# Substitutions in an antibody Fv against an SMI1/KNR4 family protein

Target, an SMI1/KNR4 family protein from Gammaproteobacteria: MFQNTFKPFSEDELPQGFNYPVKYLELSKNLKPLHSIPYFSWWFYDAVEPLDETMEIYFSLTGCKNLIVFARDGDWAACFDATDYSGDPKVLVYDLGNRENHYEKKILMNG

Starting antibody Fv: VH: EVQLVESGGGLVQPGGSLKLSCAASGFKFSKASMNWVRQAPGKGLEWVARIRAEQDSYDTYYADSVKDRFTISRDDSKNTAYLQMNNLKTEDTAVYYCARGAGYSPYIILYWGQGTLVTVSS VL: QTVVTQEPSLTVSPGGTVTLTCGSSTGAVTTSDYANWVQQKPGQAPRGLIGSTNYRISGTPARFSGSLLGGKAALTLSGVQPEDEAEYYCLLINRDGSVFGGGTKLTVL

In silico complex, binder last:
């Protein structure tokens, strides 16, 4: 572990119309509720490069554009679909190390 | 800004040992894969080793030329990667660079240090 | 033991176009080889230019582009400048390791 907070990409970087889920923003300030989950191995992505550059990097790694990475587990990347404007965007999960046989899975944030 | 600073190079006799350090700043070091790359005088670049982040159980990978003699390691509390080099040979003489990937991915090598010289000579 | 092969040297006139290639002994280079292109000038540390086939790293001039071409990774320089005279290394990456090519010495005359 033992991430207690993380820094999302700033809201002024987000594509027009896209909003983070409220629970994601709450988690960014307090990850302690997740510490009790056994075998939870994901870390929440802490922004370093600007969002536009990060989206290009992940496009080059996955072949899929419009991804906003928010969590990693090794080579696995969980991403929001930046074109989902519902406020509870679809989650897409990619294996960054196996692009030709990648698994694209639509997972709701609540799942 | 991302910075990588190598140190610990020097002159060593064949069969000797040396430990290199790569001090890192400007990113969340504990989440990044780290690499060592070397360049013998007048020669090309050679990838040497990689160490994955804590989430990847610190998995390590080595070029065949250094396997069983070199050990890559890290201390996340010091933001530092290491290369322990044992049983050194004259062909290990090189400038050693540390390097880090973009987007916390090992698949785009973006940031390079300035290198530290290791000379293995009698 | 993967061998990555590059042209040993190429020459191009200022303003010209040149393409450097990067082949693999194990078969065609694909996007799953995550080709990186690294520039090195004499006496300097390497500098990353292109990652993951075609991603232009921040600060890389627009005249550099990456692609796959005929089963090889390719670095194309359009409108070559005198300061582009350097050695260019291809790096192929997979989960278990990485292999550099031998480098291409680009001469601008």
């Amino acid at each position: 572990m033992f991430q207690n907070t993380f820094k999302p990409f700033s809201e002024d970087e987000l594509p027009q119309g896209f909003n983070y889920p409220v629970k994601y923003l709450e988690l960014s300030k307090n990850l302690k509720p997740l510490h009790s989950i056994p075998y939870f191995s994901w870390w929440f992505y802490d922004a370093v490069e600007p969002l536009d550059e990060t989206m290009e990097i992940y496009f080059s790694l996955t072949g899929c554009k419009n991804l906003i990475v928010f969590a990693r587990d090794g080579d696995w990347a969980a991403c929001f679909d930046a074109t989902d404007y519902s406020g509870d965007p679809k989650v897409l999960v990619y294996d960054l190390g196996n692009r030709e046989n990648h698994y694209e899975k639509k997972i709701l944030m609540n799942g | 800004e991302v910075q990588l600073v190598e140190s610990g190079g020097g002159l060593v006799q064949p069969g000797g040992s040396l430990k290199l350090s790569c001090a890192a700043s400007g990113f969340k070091f504990s989440k990044a894969s780290m690499n060592w790359v070397r360049q013998a005088p007048g020669k090309g670049l050679e990838w040497v080793a990689r160490i994955r982040a804590e989430q990847d159980s610190y998995d390590t990978y080595y070029a065949d030329s250094v396997k069983d003699r070199f050990t890559i390691s890290r201390d996340d509390s010091k933001n530092t990667a290491y290369l322990q080099m044992n049983n050194l040979k004259t062909e290990d003489t090189a400038v050693y660079y540390c390097a880090r990937g973009a987007g916390y991915s090992p698949y785009i090598i973006l940031y390079w240090g300035q290198g530290t010289l290791v000379t293995v000579s009698s | 033991q993967t061998v990555v092969t590059q042209e040993p040297s190429l020459t191009v006139s200022p303003g010209g176009t040149v393409t450097l290639t990067c082949g693999s002994s194990t078969g065609a280079v694909t996007t799953s080889d995550y080709a990186n292109w690294v520039q090195q000038k004499p006496g300097q540390a390497p500098r990353g230019l292109i990652g993951s086939t075609n991603y232009r790293i921040s600060g890389t001039p627009a005249r550099f582009s990456g692609s796959l071409l005929g089963g090889k990774a390719a670095l194309t320089l359009s409108g070559v400048q005198p300061e582009d005279e350097a050695e260019y290394y291809c790096l192929l990456i997979n989960r278990d390791g990485s292999v550099f090519g031998g480098g291409t010495k680009l001469t601008v005359l």

The target site comprised a loop stretch from W43 to E49, a helical face bearing I57, Y58, S60 and L61, the charged residues R72 and D75, and a segment from D95 to E100. Antibody residues are marked heavy-chain or light-chain, and unmarked residues belong to the target. Numbering is sequential along each chain. All structures and binding outcomes were computer predictions rather than measurements. Each candidate was compared with the parent sequence, the best design up to that point.

## The helical face and the D95–E100 segment

Candidate 1 combined heavy-chain D56K and Y111G with light-chain Y55P. The aspartate had hydrogen-bonded to the G74 backbone, and heavy-chain Y111 had made no lasting contact. Light-chain Y55 had hydrogen-bonded to E53 and rested against E56 and I57. Predicted affinity fell sharply, and the complex could not be modelled reliably. Charge reversal or altered loop backbones could have been responsible.

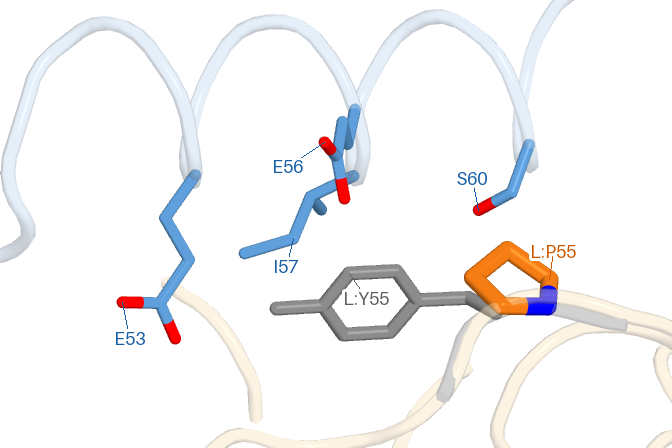
Light-chain Y55P laid onto the parent's pose near E53, E56, I57 and S60, with the old side chain gray, the new one orange and target residues blue. In every panel, a dashed line is a polar contact in that particular model; a bond that most other predictions lack is treated as absent in the text.

Candidate 2 carried heavy-chain I108V and light-chain S32N. The isoleucine had packed against I57 and L61, while the serine had only grazed R99 and E100. Computed binding went up, and this became the parent sequence. The valine made marginal contact, but the asparagine hydrogen-bonded to N98 and the R99 backbone. Its longer amide side chain plausibly reached this polar loop better, although neither substitution was tested alone.

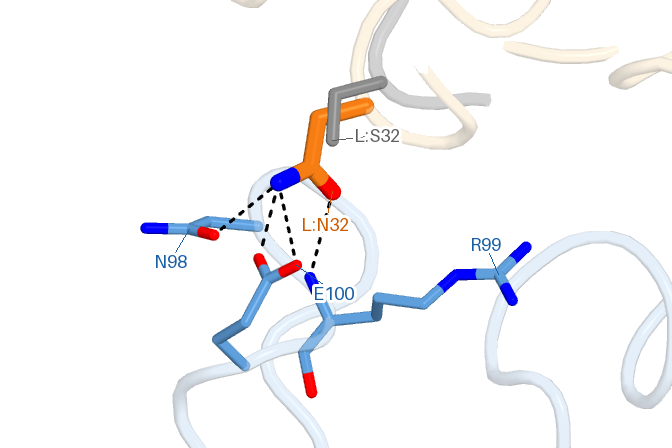
Light-chain S32N beside N98, R99 and E100.

Candidate 3 introduced light-chain N32D and N54S, replacing the asparagine bonded to N98 and R99 and another that brushed S60. The pair was predicted to weaken binding and was dropped. The aspartate lost those hydrogen bonds, and the serine had no stable partner. Unlike an amide, a carboxylate cannot donate a hydrogen bond, which may explain the decline.

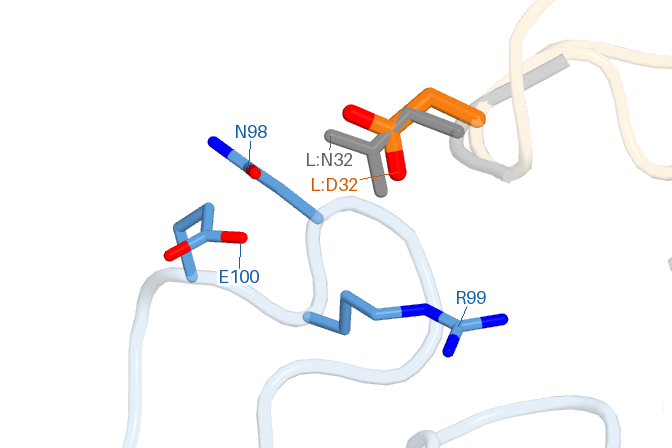
Light-chain N32D with N98, R99 and E100.

## Around R72, D75 and the W43–E49 loop

Candidate 4 contained heavy-chain R52L with light-chain Y34A and R95F. Both arginines had formed salt bridges to D75, and the light-chain one also to D95. The tyrosine had contacted L61 and G97 and hydrogen-bonded to the L96 and N98 backbones. Predicted affinity decreased greatly, leaving the parent in place. No dependable pose emerged, perhaps because so much charge pairing and hydrogen bonding was removed at once.

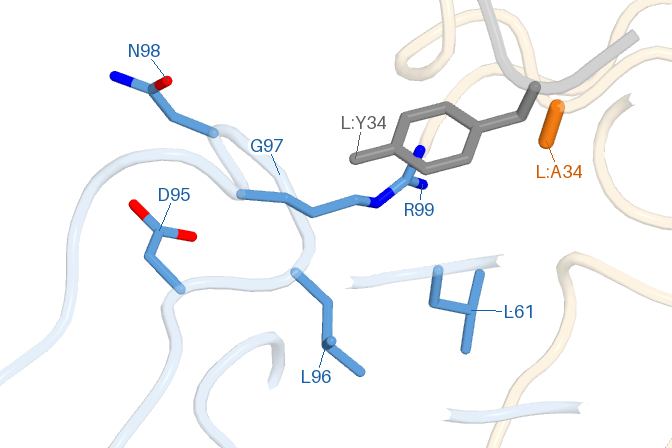
Light-chain Y34A near L61 and residues D95 to R99.

Candidate 5 joined heavy-chain Q55M and Y104V to light-chain Y34H. The glutamine had lain against W43, the heavy-chain tyrosine against W43 and Y45, and the light-chain tyrosine against L61 and the L96–N98 stretch. Predicted affinity rose, and all three substitutions were carried forward. The methionine spread across W43, Y45 and R72. The valine nestled among Y45, T54, I57 and Y58, keeping a backbone hydrogen bond to R72 and adding others to Y45 and Y58. The histidine retained the L96 backbone bond. The compact valine may have let its loop sit closer, but the individual contributions were not separated.

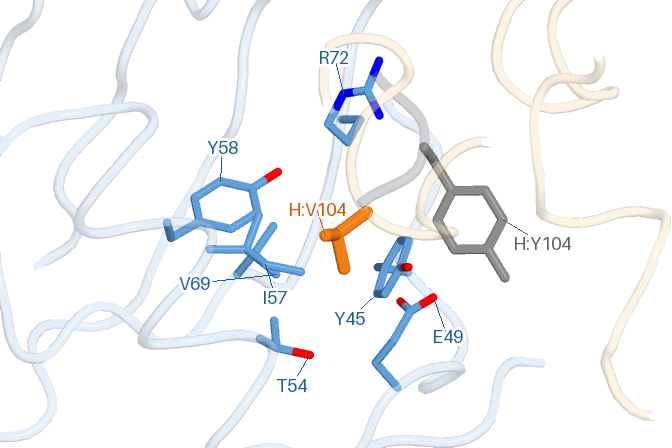
Heavy-chain Y104V among Y45, T54, I57, Y58 and R72.

Candidate 6 paired heavy-chain S105H with light-chain N32S. The serine had touched L61, and the asparagine had engaged G97, N98 and the R99 backbone. Computed binding went down steeply, and neither was kept. The histidine contacted I57 and L61, the new serine held only the N98 bond, and heavy-chain G103 lost its backbone bond to E49. Crowding at the helix and a looser hold on R99 were possible causes, though the contacts did not fully explain so large a drop.

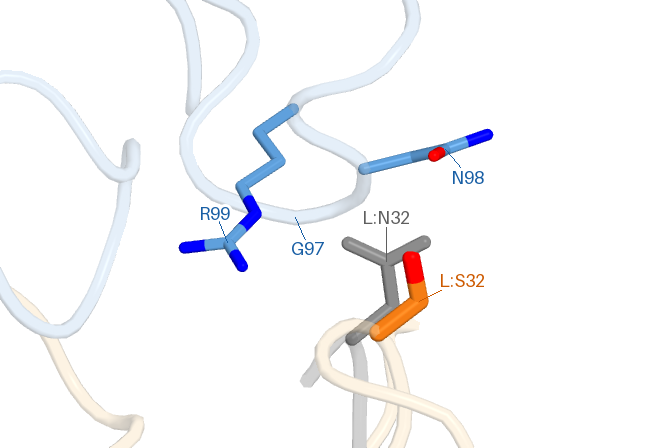
Light-chain N32S next to G97, N98 and R99.

Candidate 7 carried heavy-chain G103L and light-chain N54Y. The glycine backbone had hydrogen-bonded to Y45 and E49, and the asparagine to S60. The combination was computed to be unfavorable and was set aside. The leucine touched E49 without those backbone bonds, the tyrosine found no steady partner, and heavy-chain R100 lost its salt bridge to E49. The added packing apparently did not repay the lost polar contacts.

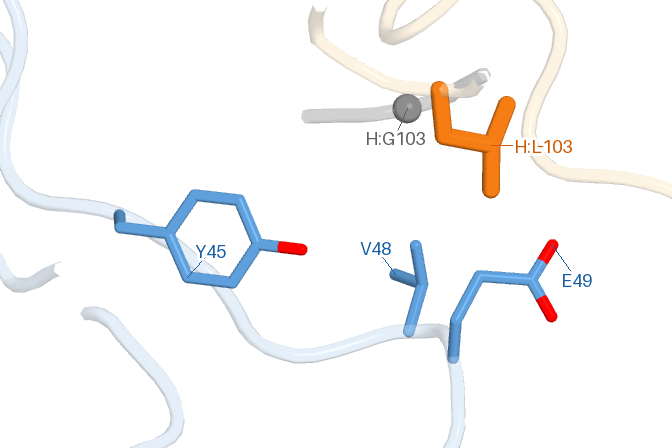
Heavy-chain G103L beside Y45, V48 and E49.

In candidate 8, heavy-chain Y107T accompanied light-chain R95Y. The tyrosine had hydrogen-bonded to D75 and contacted L96, while the arginine had paired with D95 and touched G97. Predicted affinity fell a long way, so the parent stood. The threonine merely grazed L61, and the new tyrosine lay against D75, L96 and G97. Aromatic packing was probably a poor replacement for polar partners at these aspartates.

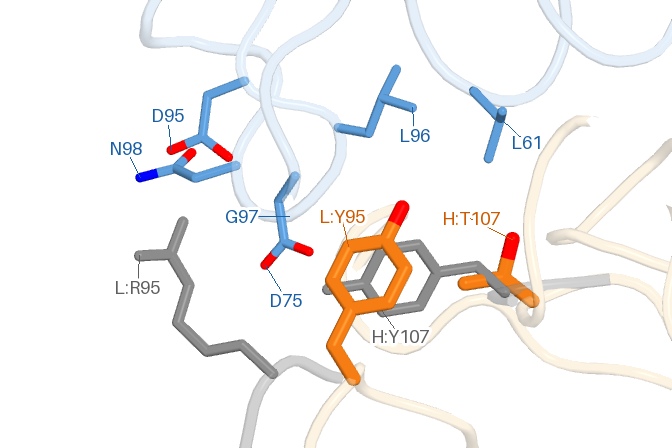
Light-chain R95Y and heavy-chain Y107T around L61, D75, D95, L96 and G97.

## The E56–L61 surface and surrounding loops

Candidate 9 combined heavy-chain E54L, at a residue resting on W43, with light-chain S52Q, at one only loosely touching S60 and L61. Computed binding was essentially unchanged, and the parent was retained. The leucine still contacted W43, and the glutamine hydrogen-bonded to S60 and the I57 backbone while packing against L61. Losses elsewhere, including heavy-chain S105 against L61, may have offset these gains.

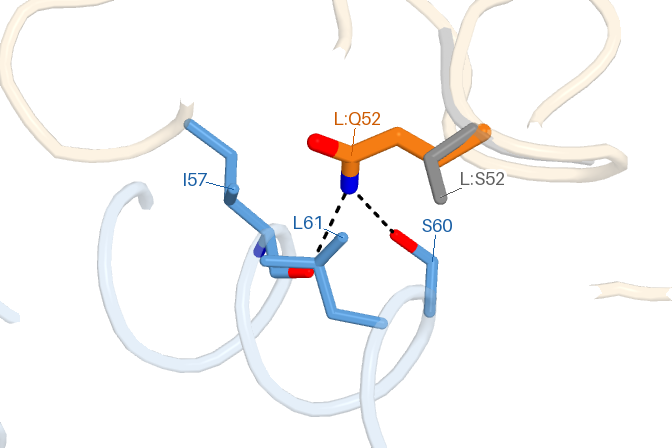
Light-chain S52Q near I57, S60 and L61.

Candidate 10 comprised heavy-chain S105T with light-chain Y55N and R95N. The serine had contacted L61, the tyrosine E53, E56, I57 and S60, and the arginine D95 and G97. Predicted affinity decreased, and the set was discarded. The threonine kept L61, but light-chain N55 held only I57 and S60, and light-chain N95 made no persistent contact. Reduced coverage of the helix and the missing D95 salt bridge were the likely costs.

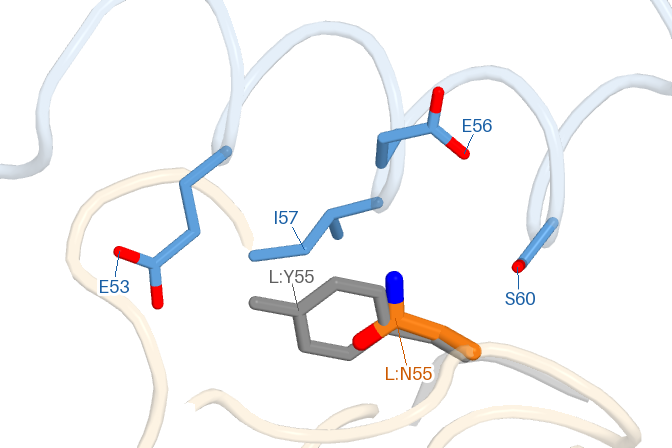
Light-chain Y55N alongside E53, E56, I57 and S60.

Candidate 11 introduced heavy-chain L110M and light-chain N32Y. The leucine had packed against E49, and the asparagine had hydrogen-bonded to N98 and the R99 backbone. Computed binding went down, and the parent remained. The methionine only skimmed E49 and E53. The tyrosine kept the N98 bond and leaned on R99, but neither it nor light-chain T31 hydrogen-bonded to R99, suggesting that a bulky ring suited this loop less well.

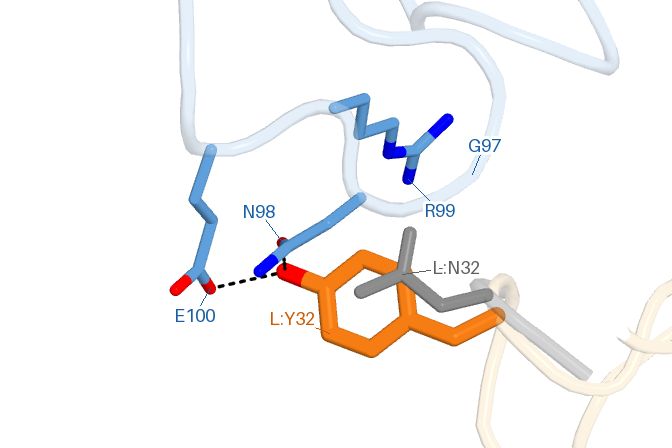
Light-chain N32Y beside G97, N98, R99 and E100.

## Acidic residues and neighbouring hydrophobic surfaces

Candidate 12 paired heavy-chain R52Y with light-chain N54S. The arginine had formed a salt bridge to D75 while lying near the similarly charged R72, and the asparagine had hydrogen-bonded to S60. Predicted affinity stayed about level, and neither was adopted. The tyrosine had no consistent contact, and the serine scarcely reached S60. Relief of repulsion from R72 may have balanced the lost salt bridge.

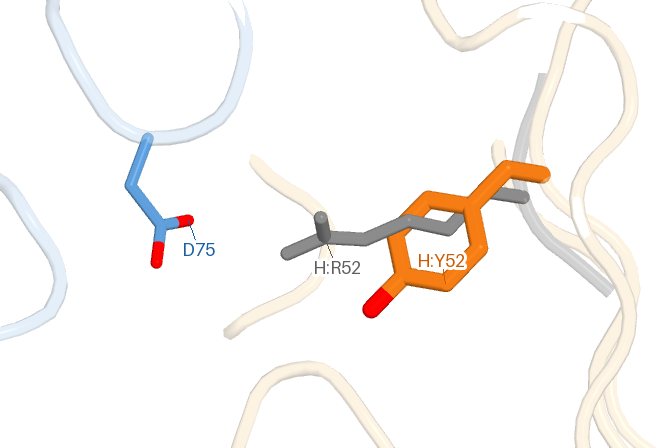
Heavy-chain R52Y shown with D75.

Candidate 13 carried heavy-chain G103Y and light-chain S98A. The glycine had made backbone hydrogen bonds to Y45 and E49, whereas the serine had no regular target contact. The pair was predicted to strengthen binding and entered the parent sequence. The tyrosine gave up those bonds but covered both V48 and E49, where leucine had reached only E49. The alanine stayed out of contact, making this broader packing the likelier explanation, though it was not isolated.

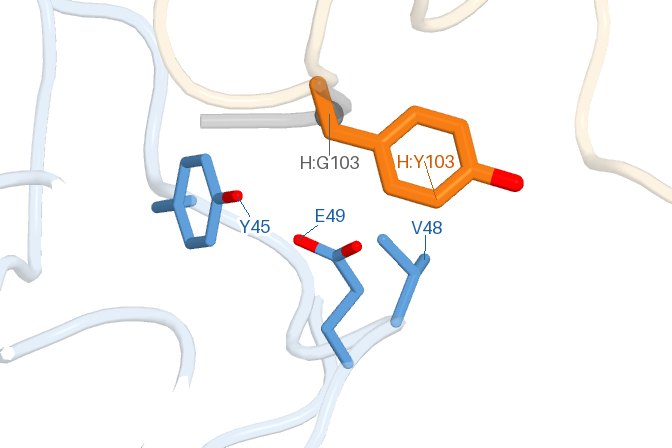
Heavy-chain G103Y with Y45, V48 and E49.

Candidate 14 combined heavy-chain Y107R and light-chain Y55G. The first tyrosine had contacted L61 and G97 and hydrogen-bonded to D75, and the second had covered E56 and I57. The substitutions were computed to be strongly unfavorable and were rejected. No reliable complex was obtained, so the loss of aromatic packing remained only a plausible cause.

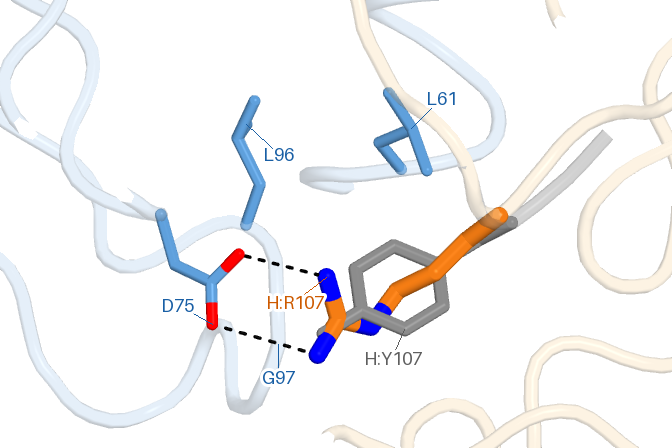
Heavy-chain Y107R near L61, D75, L96 and G97.

Candidate 15 contained heavy-chain E54Y and V108T with light-chain Y55F. The glutamate had contacted M1 and W43, the valine had grazed I57, and the tyrosine had lain on E56 and I57. Predicted affinity fell, and the parent was kept. The new residues met the same partners, while heavy-chain D56 lost its salt bridge to R72. Other contacts were gained, so the cause was unclear.

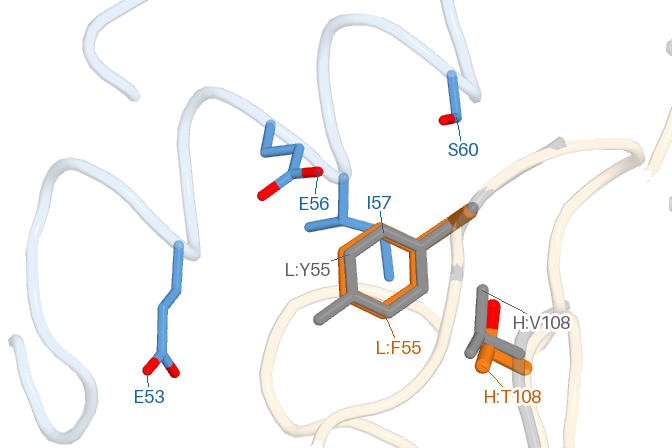
Light-chain Y55F and heavy-chain V108T beside E53, E56, I57 and S60.

## The whole interface

Candidate 13 was the best design, with far stronger predicted binding than the start and an interface modelled with moderate confidence. It carried heavy-chain Q55M, G103Y, Y104V and I108V, and light-chain S32N, Y34H and S98A.

Final sequence: VH: EVQLVESGGGLVQPGGSLKLSCAASGFKFSKASMNWVRQAPGKGLEWVARIRAEMDSYDTYYADSVKDRFTISRDDSKNTAYLQMNNLKTEDTAVYYCARGAYVSPYVILYWGQGTLVTVSS VL: QTVVTQEPSLTVSPGGTVTLTCGSSTGAVTTNDHANWVQQKPGQAPRGLIGSTNYRISGTPARFSGSLLGGKAALTLSGVQPEDEAEYYCLLINRDGAVFGGGTKLTVL

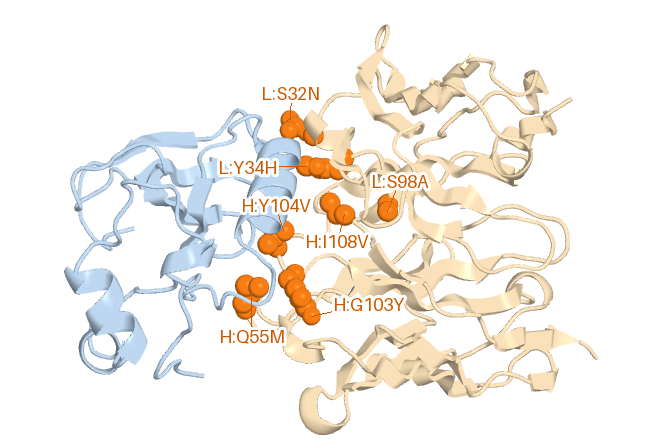
The final complex, with the target pale blue, the antibody pale orange and side chains that differ from the start as orange spheres.

The predictions favored hydrophobic coverage of the W43–E49 loop and the helix: a flexible heavy-chain M55 over W43 and Y45, an aromatic heavy-chain Y103 over V48 and E49, a compact heavy-chain V104 among Y45, I57 and Y58, and light-chain Y55 on E56 and I57. Elsewhere they favored polar partners, with heavy-chain Y107 hydrogen-bonding to D75, positive light-chain R95 pairing with D75 and D95, and light-chain N32 and H34 bonding to the L96–R99 backbone.

Heavy-chain positions 52 and 54 and light-chain positions 52 and 54 tolerated some change. The predictions argued against replacing heavy-chain Y107 or light-chain N32, Y55 or R95, since every candidate that did so lost computed binding. Because substitutions always came in groups, these position-by-position preferences remained inferences.